Interviewer: What is the target, and where is the site?

Designer: Ferredoxin, a small iron-sulfur electron carrier. The site spans helices, strands and loops, mixing acidic side chains with aromatic and aliphatic ones.

Interviewer: Here is the target sequence: MPHVITSPCIDVKDQSCTEVCPVECIYDAGEMFLIHPDECIDCGACVPACPVAAIYPEEDTPQDQLPFIAKNREFFGL

The starting antibody Fv is: VH: QVQLVQSGAEVKKPGASVKVSCKAFGYTFTYGRIHWVRQAPGQGLEWVGWIALRSGKPNYAQKFQGRVTMTRDTSISTAYMELSRLRSDDTAVYYCARRQQPPLDMAIWGQGTMVTVSS VL: DIQMTQSPSSVSASVGDRVTIACRASESIGKFLNWYQQRPGKAPQLLIYAASRLVSGVPSRFSGSGSGTDFTLTINSLQPEDFATYYCQQRLSNPRTFGGGTKLEIK

Co-folded model of the target and the binder:
Amino acid sequence: MPHVITSPCIDVKDQSCTEVCPVECIYDAGEMFLIHPDECIDCGACVPACPVAAIYPEEDTPQDQLPFIAKNREFFGL
Amino acid sequence: QVQLVQSGAEVKKPGASVKVSCKAFGYTFTYGRIHWVRQAPGQGLEWVGWIALRSGKPNYAQKFQGRVTMTRDTSISTAYMELSRLRSDDTAVYYCARRQQPPLDMAIWGQGTMVTVSS
Amino acid sequence: DIQMTQSPSSVSASVGDRVTIACRASESIGKFLNWYQQRPGKAPQLLIYAASRLVSGVPSRFSGSGSGTDFTLTINSLQPEDFATYYCQQRLSNPRTFGGGTKLEIK
Repeated sequence: MPHVITSPCIDVKDQSCTEVCPVECIYDAGEMFLIHPDECIDCGACVPACPVAAIYPEEDTPQDQLPFIAKNREFFGL
Repeated sequence: QVQLVQSGAEVKKPGASVKVSCKAFGYTFTYGRIHWVRQAPGQGLEWVGWIALRSGKPNYAQKFQGRVTMTRDTSISTAYMELSRLRSDDTAVYYCARRQQPPLDMAIWGQGTMVTVSS
Repeated sequence: DIQMTQSPSSVSASVGDRVTIACRASESIGKFLNWYQQRPGKAPQLLIYAASRLVSGVPSRFSGSGSGTDFTLTINSLQPEDFATYYCQQRLSNPRTFGGGTKLEIK
């Protein structure tokens, strides 16, 4: 399952996640970064890199953050 | 429009060092990586390493460990590659490159810097 | 390190021909494969990413296929500007590695 970036990233955009992604699948979407769900290899390196703990595996996404699963996909036309 | 413009050609003697620069235009050095790739005359492409732009943390191909240093200066949107203890087989064109995002990627390459190592 | 093996190393062909270039990875790289074209004296240019997706502005006569370990670049109906060297490159892991190249020459 891919990882997803959730609302704590909005207006923070720390960018540390982009530095650890081995396949460069984390993109600047303006207000936040988003993970390309089809390019993500599910390695998890981005999770501890985010200082605001915005990043989750899809299966562990908090209930109030579930809309961000669709938001990540919609940005990439998926 | 994103461009990478590299420093000019260099002629060096064996044992010397060279520092090649790569300046970005139309792109802020805010995230991502600058890759360095070389090509000896008549030969294929060889990855030297990358530098992560936010942290400045490099990742080098094992072949170049101990001889290469990659740095960047975010205030002038410039990346650098320095190769020390030059040998004649380091003669090559050195390219910087990046992946453009979003939407999806065109690789953007600098024009290349010829480094000639001769006695 | 993931080795990328290209074949053939060179090919002679005529304008209008169909050419296929193979690239094999020493271990699975999924779809994390790029194809580059390099004209003499120029930097490489990205043609295809994610194994099969054409870069905007690249002519539709270029196509890519494959996933895992076996990949193919196909050029249908060669044009004079297509005579160049082609490289595959994996981007799954470091070190990034390139195939040895395929030089496409006029017959």

Designer: Every structure and outcome here is computed, not measured. H: and L: mark the antibody's heavy and light chains, and unprefixed residues are the target's. Numbering is sequential along each chain.

Interviewer: Is binding gained or reduced with L:Phe32His?

Designer: Gained, by prediction, so this candidate becomes the incumbent, the design that later changes build on. The starting antibody has no reliable placement to compare with. The new CDR-L1 histidine rests against Val23, Glu39 and Ile41 and hydrogen-bonds to the Glu39 backbone, which a phenyl ring cannot do.

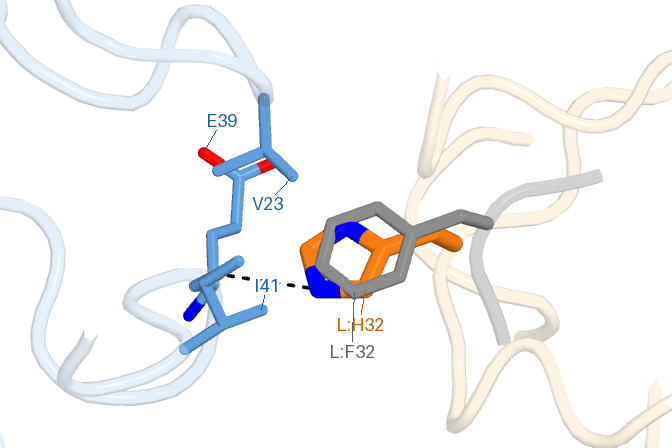
L:Phe32His beside Val23, Glu39 and Ile41, with the old side chain gray, the new one orange and target residues blue. Here and below, any dashes link polar atoms that lie close in one sampled model; a bond that most other predictions lack is treated as absent in the text.

Interviewer: What verdict would you give H:Arg99Lys?

Designer: Favourable; predicted binding goes up, and the change stays. In CDR-H3, lysine keeps arginine's hydrogen bond to Tyr27 and salt bridge to Glu39. It also packs against Glu24 and bonds to its backbone, so the slimmer cation may fit better.

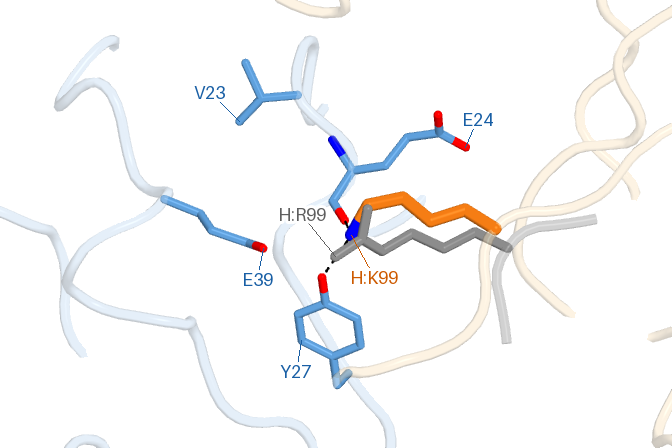
H:Arg99Lys beside Glu24, Tyr27 and Glu39.

Interviewer: Is H:Ala52Gly/H:Arg54Lys/H:Gln100Asn a better binder than the incumbent?

Designer: Yes, it is predicted better, and all three carry forward. In CDR-H2, H:Lys54 keeps the Asp14 salt bridge and trades a hydrogen bond to Ser16 for one from its backbone to Glu19. The other two positions still only graze the target. Elsewhere, H:Arg33 gains a salt bridge to Glu24 and H:Leu53 bonds to Glu19, while H:Lys99 loses its Glu24 bond. No single change can take the credit.

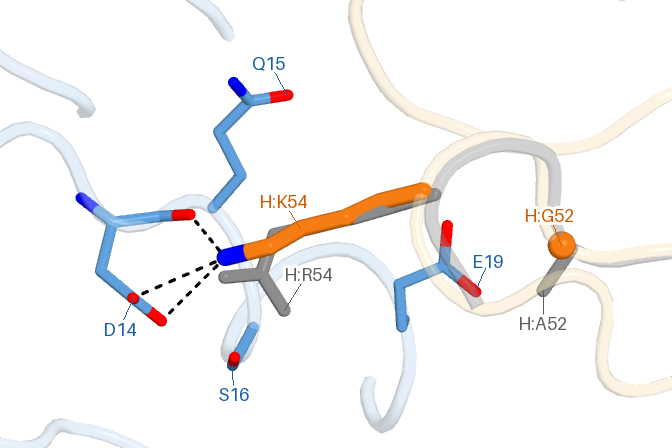
H:Arg54Lys/H:Ala52Gly beside Asp14, Ser16 and Glu19.

Interviewer: Is H:Gly32Gln/H:Arg33Ser/H:Lys54Val/L:Leu92Lys deleterious to binding?

Designer: Yes, severely so in the prediction. Serine in CDR-H1 gives up arginine's salt bridge to Glu24 and its bonds to the Glu19 and Cys21 backbones, while valine cannot pair with Asp14. Removing those cations probably matters, though L:Lys92 also loosens the Ile41 contact.

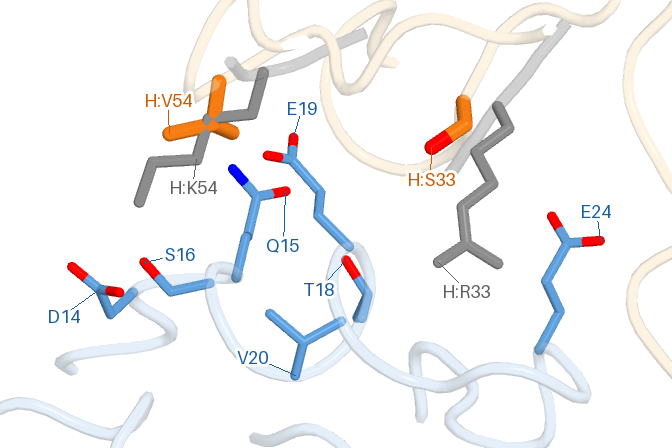
H:Arg33Ser/H:Lys54Val beside Asp14, Glu19 and Glu24.

Interviewer: What is the net effect of H:Thr30Ser/H:Arg33Asn/H:Trp50Met/H:Gly52Lys?

Designer: A net loss in predicted binding. Asparagine hydrogen-bonds to Glu24 but offers no charge, methionine loses tryptophan's packing there, and H:Ser30 drops a backbone bond to Gln15. New contacts between H:Lys52 and Glu19 apparently cannot compensate.

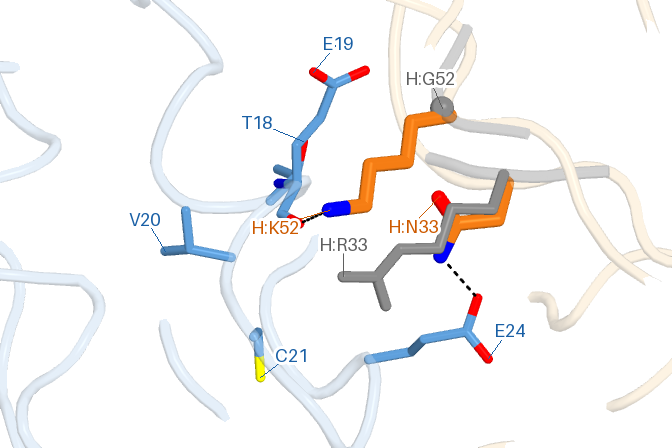
H:Arg33Asn/H:Gly52Lys beside Glu19, Cys21 and Glu24.

Interviewer: Does H:Tyr31Asp/H:Gly52Ser/H:Lys54Arg/H:Pro102Glu strengthen, weaken or preserve binding?

Designer: Weakens it greatly, by this estimate, leaving no dependable pose. In the incumbent, H:Tyr31 lies against Gln15, Thr18, Tyr27, Asp28 and Phe33, and H:Pro102 against Tyr27, Phe75 and Phe76. Carboxylates seem poor substitutes for those rings on an acidic target.

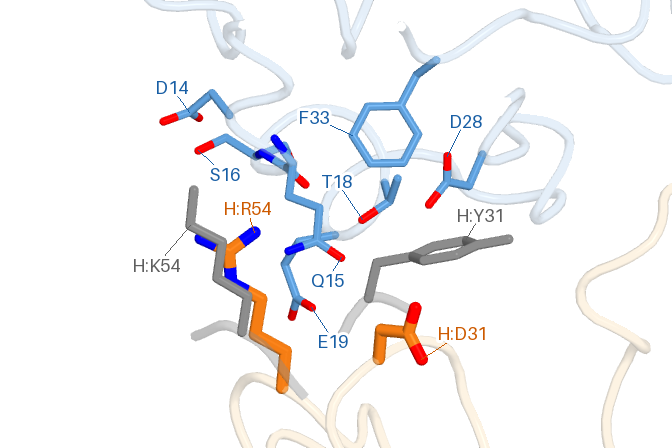
H:Lys54Arg/H:Tyr31Asp beside Asp14, Asp28 and Phe33.

Interviewer: Is binding gained or reduced with H:Pro58Ala/H:Pro102Gly/H:Pro103Gly?

Designer: Reduced, as modelled. H:Gly102 exchanges proline's aromatic contacts for a backbone bond with Asp28, while H:Tyr31 loses its hold on that residue. H:Gly103 only brushes the target, and H:Ala58 makes no lasting contact. A floppier CDR-H3 may add to the cost.

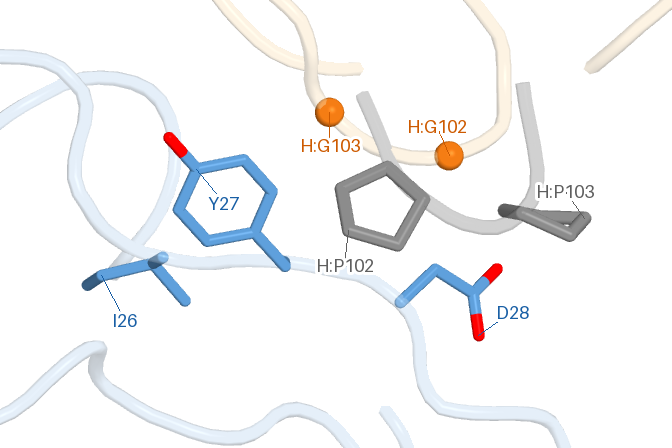
H:Pro102Gly/H:Pro103Gly beside Ile26, Tyr27 and Asp28, with the old binder overlaid on the new pose.

Interviewer: What is your verdict on H:Arg33Tyr/H:Lys54Tyr/H:Lys99Arg/H:Gln101Met?

Designer: Very unfavourable; predicted binding falls sharply. The tyrosines still touch the target but forfeit the salt bridges to Glu24 and Asp14. H:Arg99 pairs with Glu39 and H:Met101 leans on Tyr27, yet these gains seem no replacement for the lost charges.

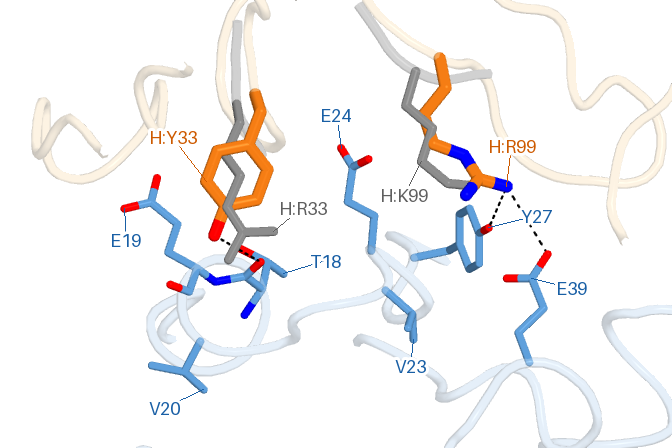
H:Arg33Tyr/H:Lys99Arg beside Glu19, Glu24, Tyr27 and Glu39.

Interviewer: Does H:Lys54Glu/H:Ser55Ile/H:Asn100Asp/H:Pro102Gly bind better than the incumbent?

Designer: No, it is predicted to be far poorer, with no trustworthy placement. It reverses the charge facing Asp14, adds another acid, and removes both the hydroxyl near Glu19 and proline's packing. Repulsion is a plausible contributor.

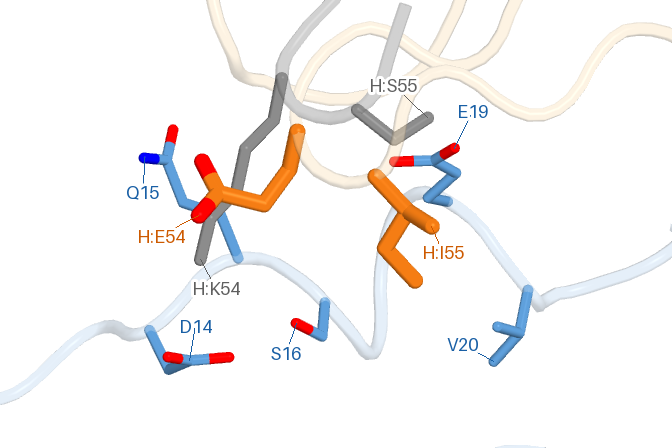
H:Lys54Glu/H:Ser55Ile beside Asp14, Ser16 and Glu19.

Interviewer: Is H:Tyr31Lys/H:Lys54Arg/L:His32Lys/L:Arg91Tyr deleterious?

Designer: Yes, strongly, by prediction, and the pose becomes uncertain. The packing rings of H:Tyr31 and L:His32 are gone, as is L:Arg91, the CDR-L3 salt-bridge partner of Glu24. Positive charge apparently helps only in particular places.

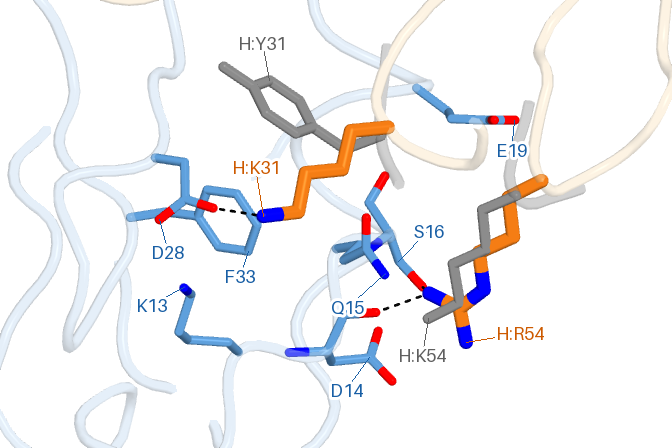
H:Tyr31Lys/H:Lys54Arg beside Asp14, Asp28 and Phe33.

Interviewer: What is the net effect of H:Gln101Gly?

Designer: A computed loss of binding. Either residue only skims Tyr27, so direct contacts explain little. H:Tyr31 loses its bond to the Asp28 backbone while H:Lys99 regains one to Glu24, suggesting that the loops shift.

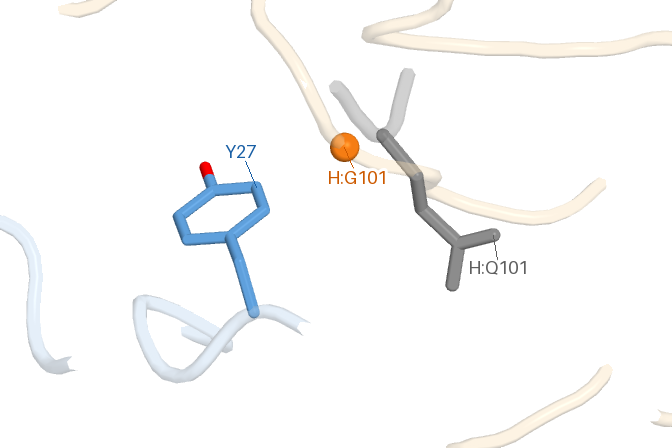
H:Gln101Gly beside Tyr27.

Interviewer: Would you estimate that H:Pro103Gly strengthens, weakens or preserves binding?

Designer: Weakens it, by this estimate. Neither residue holds a target contact, but the bond from H:Tyr31 to Asp28 disappears, along with L:Leu92's packing against Ile41. Proline may act indirectly, by restraining CDR-H3.

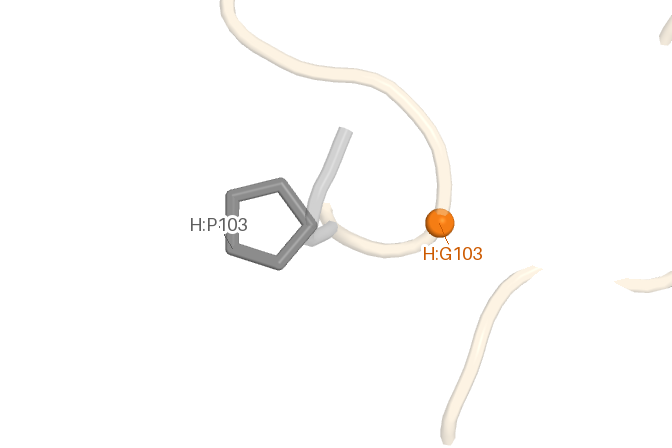
H:Pro103Gly, with no target residue near enough to draw.

Interviewer: Is binding gained or reduced with H:Ser55Leu?

Designer: Neither; predicted binding is about unchanged, and the incumbent stays. Serine's hydrogen bond to Glu19 gives way to a backbone bond, plus leucine packing against Ser16 and Glu19. It looks like an even trade.

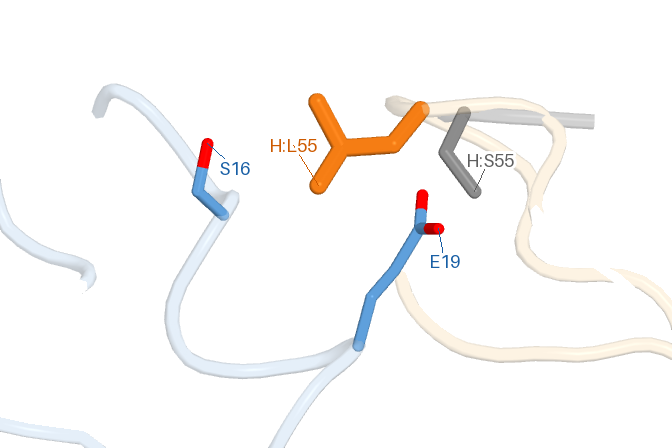
H:Ser55Leu beside Ser16 and Glu19.

Interviewer: What verdict would you give H:Tyr31Asp alone?

Designer: Very unfavourable; modelled binding drops steeply. Aspartate still touches Phe33 and bonds through its backbone to Gln15, but loses most of tyrosine's broad packing and puts negative charge near Asp28. Both effects probably hurt.

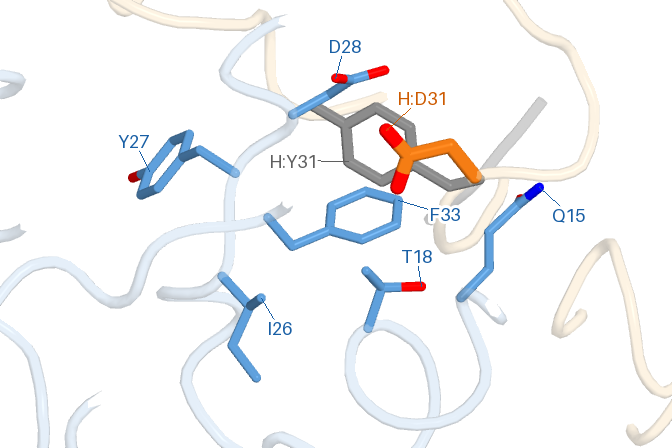
H:Tyr31Asp beside Gln15, Thr18, Asp28 and Phe33.

Interviewer: Is the H:Pro102Glu candidate better than the incumbent?

Designer: No, it is predicted to bind far more poorly. Proline sits against Tyr27, Phe75 and Phe76, whereas glutamate scarcely reaches Tyr27, and H:Tyr31 again loses its Asp28 bond. That aromatic patch seems ill suited to a carboxylate.

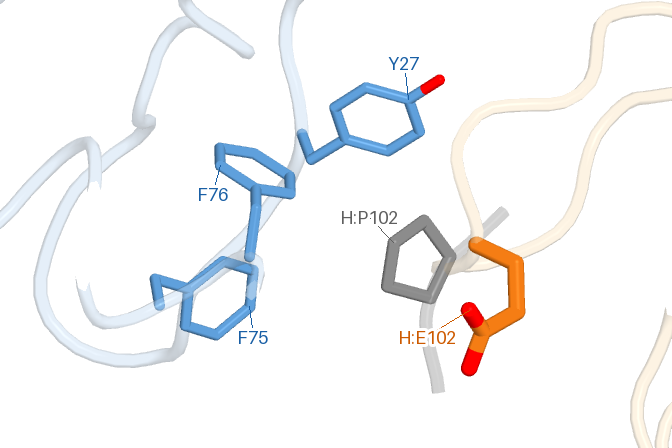
H:Pro102Glu beside Tyr27, Phe75 and Phe76.

Interviewer: Is H:Tyr31Asp/H:Lys54Arg/H:Lys99Arg/H:Asn100Asp deleterious?

Designer: Yes, heavily, according to the prediction, and no convincing pose remains. The arginines preserve charge, but H:Tyr31Asp is already damaging alone, and another acid in CDR-H3 may compound it.

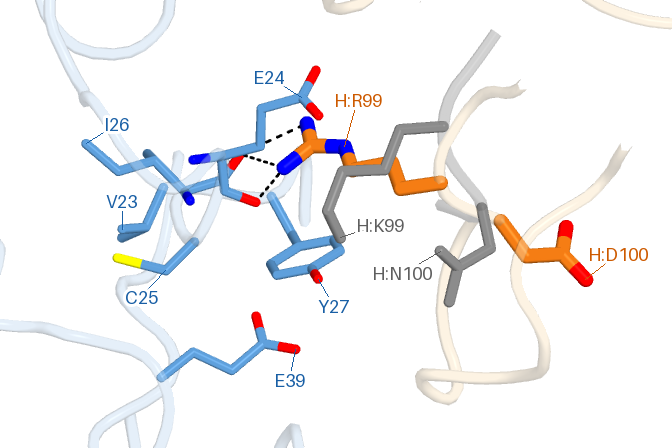
H:Lys99Arg/H:Asn100Asp beside Glu24, Tyr27 and Glu39.

Interviewer: What is the net effect of H:Ser55Leu/H:Gln101Gly/H:Pro102Gly/H:Leu104His?

Designer: A net gain in predicted binding, making this the incumbent. H:Gly101 bonds backbone to backbone with Asp28, H:Leu55 covers Ser16 and Glu19, and H:His104 just reaches Tyr27. Proline's aromatic packing at H:102 is lost, but CDR-H1 finds new hydrogen bonds: H:Tyr27 to Asp28, H:Thr30 to Gln15, and H:Tyr31 to the backbone of Ile26 instead of Asp28.

Alone, H:Gln101Gly is unfavourable and H:Ser55Leu neutral, and H:Pro102Gly appears in losing candidates. The combination may let the loops settle differently, but nothing isolates H:Leu104His, so the credit cannot be divided.

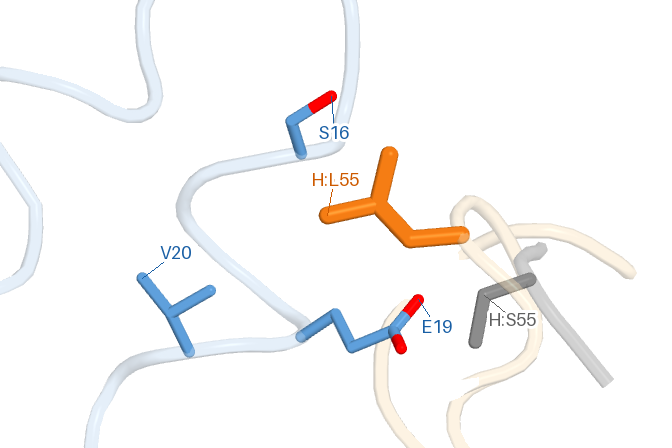
H:Ser55Leu beside Ser16, Glu19 and Val20.

Interviewer: Does H:His35Tyr/H:Leu53His/H:Asp105Arg/L:Arg91Gly strengthen, weaken or preserve binding?

Designer: Weakens it greatly, by this estimate. H:Tyr35 and H:His53 retain bonds to Glu24 and Glu19 respectively, and H:Arg105 gains contacts with Tyr27 and the Glu24 backbone. However, L:Gly91 loses the Glu24 salt bridge and the new CDR-H1 bonds vanish, which likely outweighs those gains.

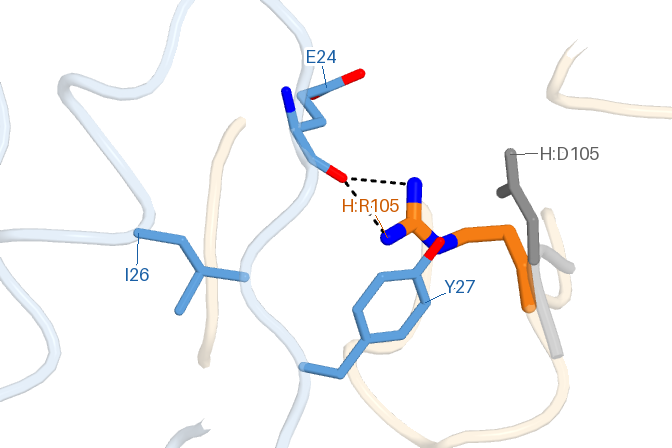
H:Asp105Arg beside Glu24, Ile26 and Tyr27.

Interviewer: Which design is best overall?

Designer: The one carrying L:Phe32His with H:Ala52Gly/H:Arg54Lys/H:Ser55Leu/H:Arg99Lys/H:Gln100Asn/H:Gln101Gly/H:Pro102Gly/H:Leu104His. It is predicted to bind far better than the start, with a confidently modelled interface.

Its sequence is: VH: QVQLVQSGAEVKKPGASVKVSCKAFGYTFTYGRIHWVRQAPGQGLEWVGWIGLKLGKPNYAQKFQGRVTMTRDTSISTAYMELSRLRSDDTAVYYCARKNGGPHDMAIWGQGTMVTVSS VL: DIQMTQSPSSVSASVGDRVTIACRASESIGKHLNWYQQRPGKAPQLLIYAASRLVSGVPSRFSGSGSGTDFTLTINSLQPEDFATYYCQQRLSNPRTFGGGTKLEIK

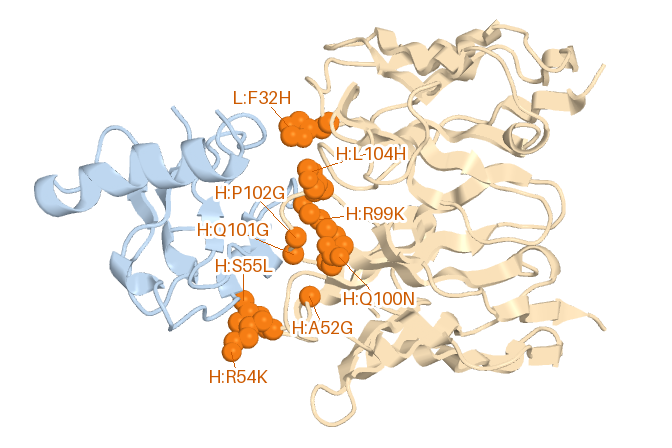
The whole final complex, with the target pale blue, the binder pale orange and side chains that differ from the start as orange spheres.

Interviewer: What does this target want from a binder?

Designer: The predictions favour cations placed against specific acids: H:Arg33, L:Arg91 and L:Arg96 around Glu24, and H:Lys54 at Asp14. H:Lys99 bonds to Tyr27 and the Glu24 backbone, while the CDR-H2 backbone holds Glu19. They also favour rings, with H:Tyr31 against Thr18 and Phe33 and the polar L:His32 against Val23, Glu39 and Ile41. In CDR-H3, they favour keeping H:Pro103, which ends up against Phe75, while glycines at H:101 and H:102 come out ahead only in the final combination.

They disfavour acids at H:31 and H:102, and loosening CDR-H3 with isolated glycines. Candidates that remove the cations facing Glu24 or Asp14 also fare worse, though always with other changes alongside.